Tuning a nanobody against ketosteroid isomerase

The starting design is a nanobody (VHH) that sits across a set of strands on its target, ketosteroid isomerase, using all three CDR loops and part of its framework. Every structure and outcome here comes from computational prediction, and none has been confirmed by experiment.

Target sequence: MAAVREAFQRWEAGGSFYDILSDDAVWTITGTSPIAGTYTGRQQFLDEVIDPLSDRLSVFVKPTVRGLWVDGDTVFAEWDGHGVAKDGHPYDMTYSWILHMKDGRVTRAVAFLDDNVVTDLWERVPAGR

Starting nanobody sequence: QVQLVETGGGSVQAGDSLTLSCAASERIFNIVLIGWYRQVPGKEREPVAALWAKRGVPNYADSVEGRFTISRDNAKNTMYLRMSSLKPEDTAVYYCAAIVRDSSGRYSRYWGQGTQVTVSS

Modelled complex:
């Protein structure tokens, strides 16, 4: 709990949430969006999810936490992300994460998100623009 | 295809109680988390309460702590939100949700269609 809350607080202050991931963390994004899938390792997740998303944004995502609830080493995070796409339109997303913790780090995560928001962003703002 | 159906919504006065029910169209196996959410028009959905299936640990939003109780009847495949000491601020459409994990480890979330709760002062 404390580690996850601190990571969100660092993110709100301009830092990175994803430093809390273990090197071998497995991240699954559910649904049918262009970023849906399973990513093995922090670096693959950054390269294949976070970097492509950030490349489409002029203002990167700022989180607003709606709920952080724990059962043992599992954390459920309900949060909103707000940013601005490079075409000037807002990027507004509601996320739900299930985070499995070990030794203060996330080793496995599952993300639920709005597939339409991601798909719309990908269509409006192609890679390398 | 699992469907969740909320019932028990309606109009009440401040200070009253209501119990919402959420029934699944078929038995749901391997539930991880059961939740209630609410949404006021023009605002984003917010979490209200959640129940971890494994140990039955309830969690509540600060705004409802001490007034609302989430519970589950496994035999009836139904979950509940008992809402007491209702306030006008509790007026919203209430949605139930269930997160499941299948035998391959894949997570899915199912939503109900919502039920209106209106609390008059």

Numbering runs sequentially along each chain rather than following an antibody scheme. In CDR3, I99 rests on target F76, I98 and F112. Y107 lies against target I98 and V110 and hydrogen bonds to target H100, while R109 contacts target F112 and hydrogen bonds to target S96. From CDR1, L33 also reaches target F76.

In CDR2, A50 and N59 meet target W69, W52 spreads over target V70, D71, T74 and F76, and R55 forms a salt bridge with target D71. The framework places Y37 against target E78, P47 against target R66, W69 and E78, and the negative E44 near the equally negative target D80. Each trial makes a substitution in the running best, initially this starting nanobody.

Trial 1. I99A, in CDR3, is predicted to bind far more weakly. Isoleucine supplies a branched hydrocarbon surface for target F76, I98 and F112, whereas alanine offers only a methyl group. The variant has no reliable placement on the target, so lost hydrophobic packing is an inference. I99 stays.

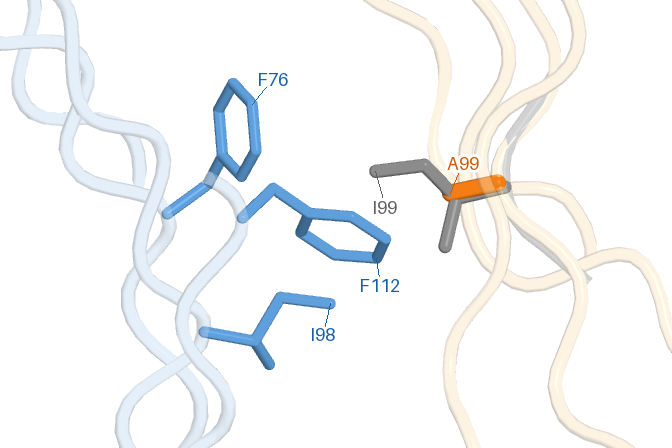
I99A is overlaid on the earlier pose, with the old side chain gray, the new one orange, and target F76, I98 and F112 blue. Throughout, dashed lines are the polar contacts of just the one model drawn; only those that persist from model to model count as bonds in the text.

Trial 2. With R109F, also in CDR3, predicted affinity falls sharply. Arginine both hydrogen bonds to target S96 and lies against target F112. Phenylalanine might suit an aromatic neighbour, but it lacks the charged, hydrogen-bonding tip, which may be why no convincing complex emerges. The starting design remains the running best.

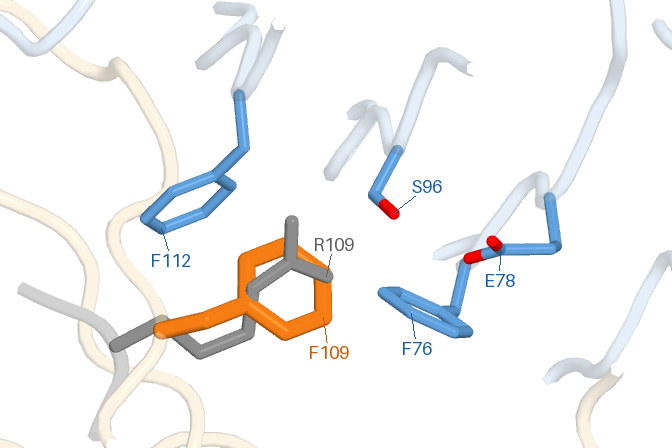
R109F is laid onto the earlier pose beside target F76, E78, S96 and F112.

Trial 3. A50G, in CDR2, is predicted to bind far more tightly. The alanine methyl presses on target W69, while glycine hardly reaches it. The gains appear nearby: binder L33 now meets target W69, binder V57 meets target D71, and binder N59 hydrogen bonds to the backbone of target V70. Removing the methyl plausibly makes room for the bulky tryptophan and lets the surrounding surfaces settle together. A50G is carried forward.

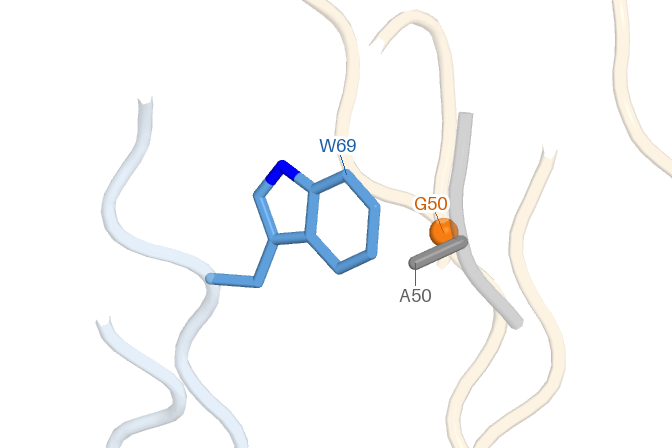
A50G is shown next to target W69.

Trial 4. I99L, in CDR3, is expected to reduce affinity greatly. Leucine still contacts target F76, I98 and F112, but the nanobody shifts. Binder W52 leaves target V75, binder V57 leaves target D71, and binder N59 loses its hydrogen bond to the target V70 backbone. Leucine matches isoleucine in size but branches farther from the backbone, so a local difference in shape seems to spread as far as CDR2. The running best keeps I99.

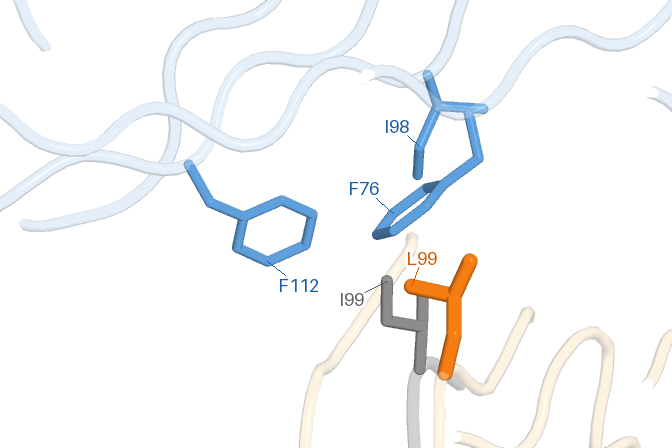
I99L is shown with target F76, I98 and F112.

Trial 5. S108V, in CDR3, leaves predicted affinity about the same. Serine only grazes target F112, and valine does likewise. Exchanging a small polar side chain for a small nonpolar one apparently matters little where contact is so light. The substitution is not kept.

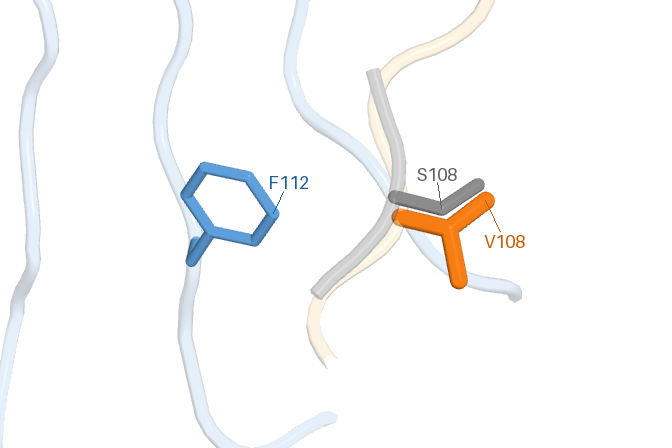
S108V appears beside target F112.

Trial 6. Predicted affinity falls steeply with R109D in CDR3. The long positive side chain that reaches target S96 and F112 becomes short and negative, and the variant finds no dependable binding position. Aspartate probably cannot span the gap, and it may also be repelled by nearby target E78. R109 stays.

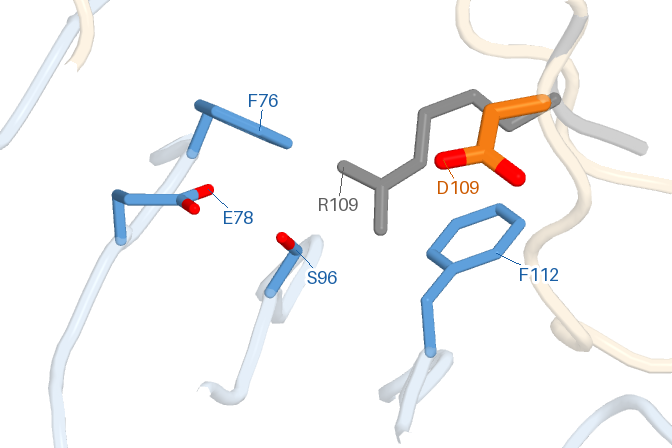
R109D is superimposed on the earlier pose with target F76, E78, S96 and F112.

Trial 7. R55W, in CDR2, is predicted to bind much more weakly. Arginine pairs its positive charge with target D71, which the neutral, rigid rings of tryptophan cannot do. The new complex is too uncertain to interpret, but the missing salt bridge is a likely cause, perhaps along with the added bulk. The running best is unchanged.

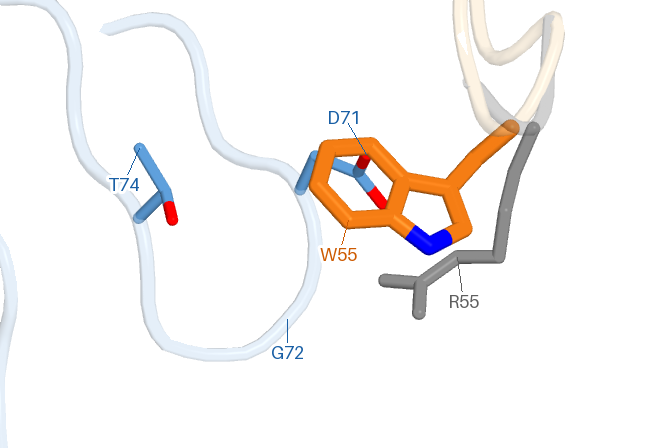
R55W is placed on the earlier pose near target D71, G72 and T74.

Trial 8. G50M, in CDR2, is expected to reduce affinity by a wide margin. Where glycine scarcely meets target W69, methionine lies against both it and target F76, and binder Y37 gains a hydrogen bond to target E78. However, the contacts that binder L33, V57 and N59 gained with A50G all disappear. As with alanine, a side chain here seems to prop the surfaces apart, even while making contacts of its own. G50 stays.

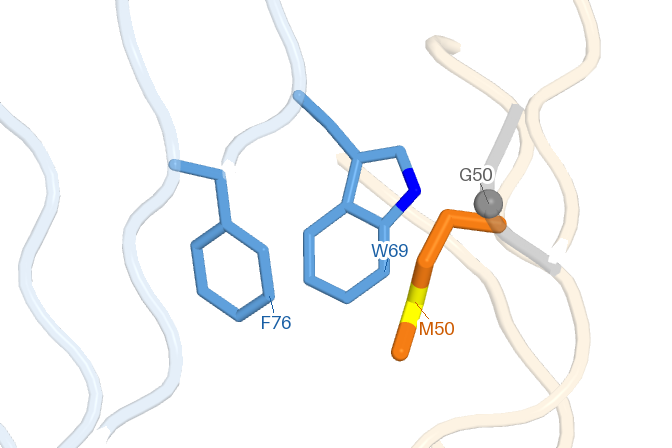
G50M is shown with target W69 and F76.

Trial 9. With I99T in CDR3, predicted affinity falls a long way. Threonine branches at the same point as isoleucine, but it is shorter and brings a hydroxyl toward the nonpolar target F76, I98 and F112. No trustworthy arrangement is predicted, suggesting that branching alone is not enough. Isoleucine is retained.

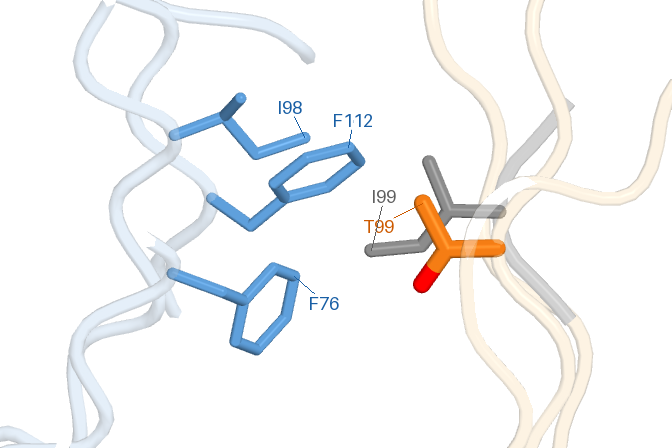
I99T appears with target F76, I98 and F112.

Trial 10. S108Y, in CDR3, is expected to enhance affinity. Tyrosine, like serine and valine, only brushes target F112, and the new contact lies elsewhere, between binder N59 and target V70. The local contacts do not explain the gain, although the large ring might influence how the loop sits. The running best now carries A50G and S108Y.

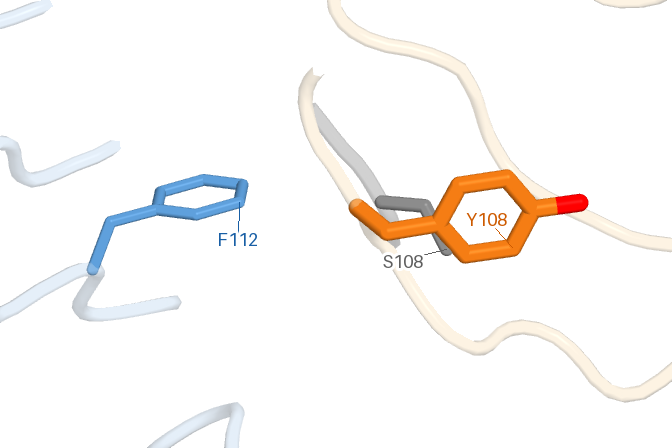
S108Y is shown beside target F112.

Trial 11. I99Q, in CDR3, is predicted to bind far more weakly. A flexible side chain ending in a polar amide replaces the hydrocarbon against target F76, I98 and F112, and the nanobody's placement becomes unresolved. Burying an amide without hydrogen-bond partners is costly, which may add to the loss of isoleucine's shape. I99 stays.

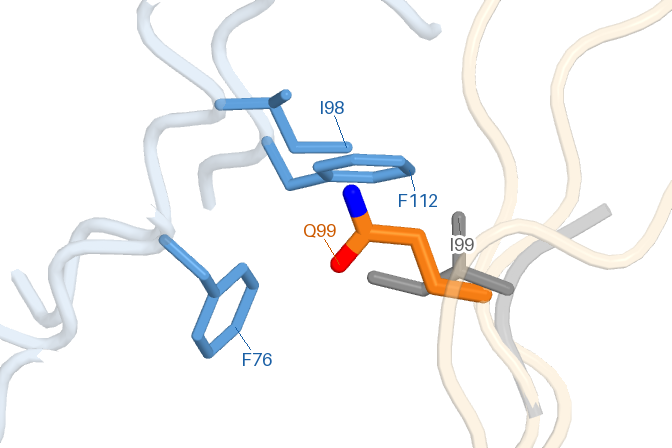
I99Q is overlaid on the earlier pose with target F76, I98 and F112.

Trial 12. Predicted affinity falls with R109K in CDR3. In the running best, arginine forms a salt bridge with target E78, hydrogen bonds to target S96 and contacts target F112, and lysine preserves all of these. Elsewhere, binder Y37 gains a hydrogen bond to target E78, while binder N59 loses its packing against target V70. The loss is milder than with phenylalanine or aspartate, suggesting that positive charge does much of the work and arginine's broad, flat tip fits better. R109 is retained.

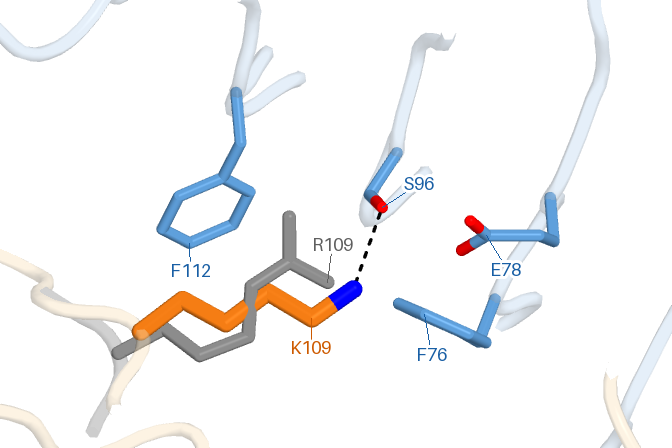
R109K is shown among target F76, E78, S96 and F112.

Trial 13. V57R, in CDR2, is expected to reduce affinity. Valine rests against target D71, but arginine forms no salt bridge there and merely skims target V70. Binder R55 gains packing against target D71, yet binder Y37 leaves target W69, and binder N59 loses both its packing and its hydrogen bond with target V70. The longer side chain appears to disturb the seating of CDR2, despite an opposite charge nearby. V57 stays.

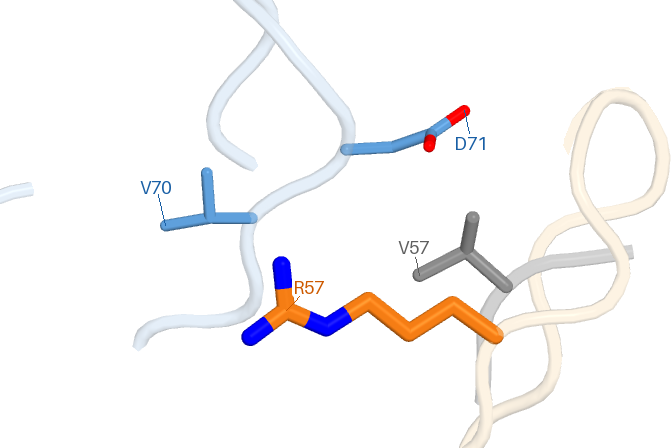
V57R appears beside target V70 and D71.

Trial 14. Y107M, in CDR3, is predicted to bind much more weakly. In the running best, tyrosine covers target I98, V110 and F112. With methionine, no well-defined complex is predicted. Although hydrophobic, its narrow, flexible chain is probably a poor replacement for a broad, rigid ring. The running best keeps Y107.

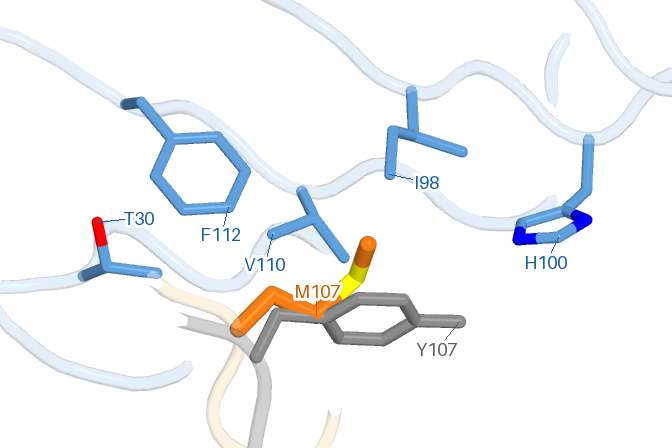
Y107M is laid onto the earlier pose with target T30, I98, H100, V110 and F112.

Trial 15. With Y107T in CDR3, predicted affinity falls sharply. Threonine retains a hydroxyl but is probably too short to cover target I98, V110 and F112 as the ring does. Its actual contacts cannot be read, because the variant's position is uncertain. The substitution is dropped.

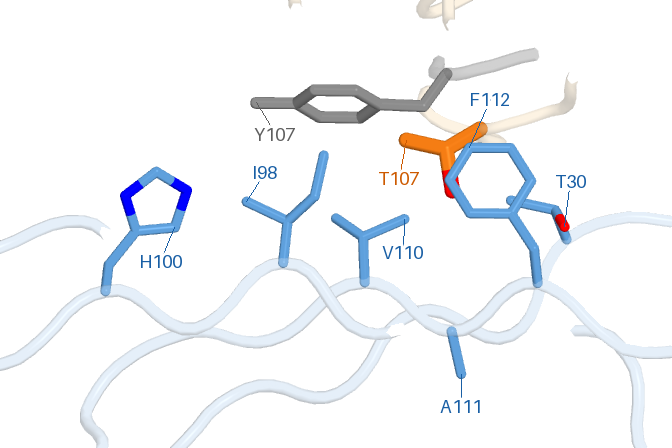
Y107T is overlaid on the earlier pose near target T30, I98, H100, V110, A111 and F112.

Trial 16. Y107K, in CDR3, is expected to reduce affinity greatly. Lysine has length, but it removes the ring and brings a charge toward the nonpolar target I98, V110 and F112. Again the nanobody cannot be placed reliably. Taken with methionine and threonine, this points to the aromatic surface as the missing feature. Y107 stays.

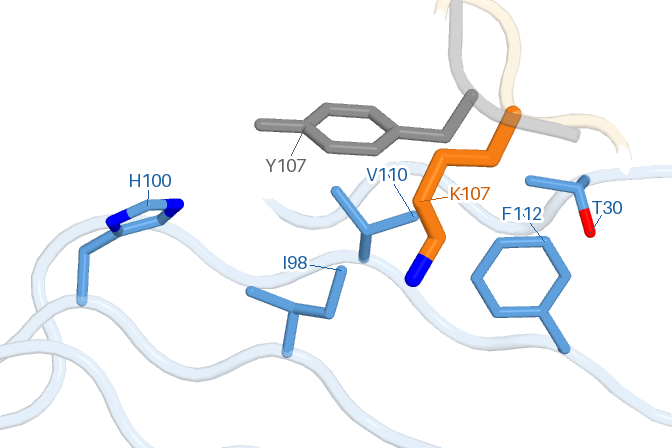
Y107K is superimposed on the earlier pose with target T30, I98, H100, V110 and F112.

Trial 17. G35D, in CDR1, is predicted to bind far more weakly. Glycine makes only glancing contact with target W69, and the aspartate variant yields no credible bound arrangement. Aspartate adds both bulk and charge near target W69 and F76, so crowding or the cost of burying a carboxylate could be responsible. G35 is retained.

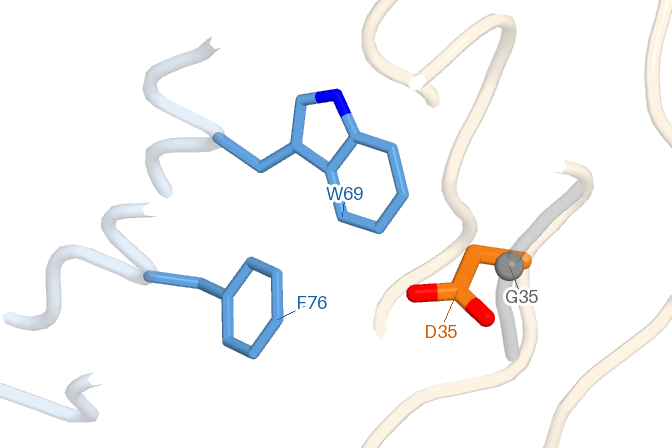
G35D is placed on the earlier pose beside target W69 and F76.

The overall best design combines A50G and S108Y. Its interface is modelled with confidence, and it is predicted to bind far more tightly than the starting nanobody.

Final nanobody sequence: QVQLVETGGGSVQAGDSLTLSCAASERIFNIVLIGWYRQVPGKEREPVAGLWAKRGVPNYADSVEGRFTISRDNAKNTMYLRMSSLKPEDTAVYYCAAIVRDSSGRYYRYWGQGTQVTVSS

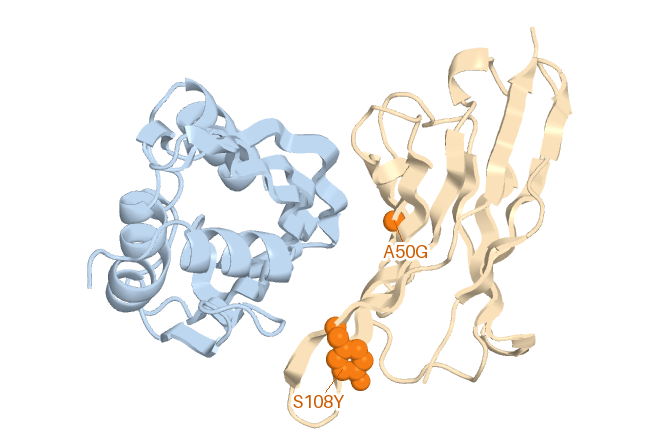
The whole final complex shows the target in pale blue and the binder in pale orange, with orange spheres marking A50G and S108Y.

What, then, does this target want from a binder? Over the hydrophobic patch of target F76, I98, V110 and F112, the predictions favor isoleucine at binder position 99 and tyrosine at 107. Shape appears to matter alongside hydrophobicity, since even leucine at 99 and methionine at 107 greatly lower predicted affinity. At the target's acidic residues, the predictions favor arginine: binder R55 for target D71, and binder R109 for target E78 and nearby S96. Lysine is only a partial replacement at 109.

Around target W69, the predictions favor leaving room. Glycine at binder positions 35 and 50 and a compact valine at 57 go with a close fit in which binder N59 hydrogen bonds to the target V70 backbone. Binder L33, Y37, P47 and W52 also carry this part of the interface, although neither they nor N59 are varied in these trials. Tyrosine is favored at binder position 108 for reasons the contacts leave unclear. The changes to avoid, on these predictions, are smaller, polar or differently branched side chains at 99, loss of the ring at 107, loss of positive charge at 55 or 109, and added bulk or charge at 35, 50 or 57.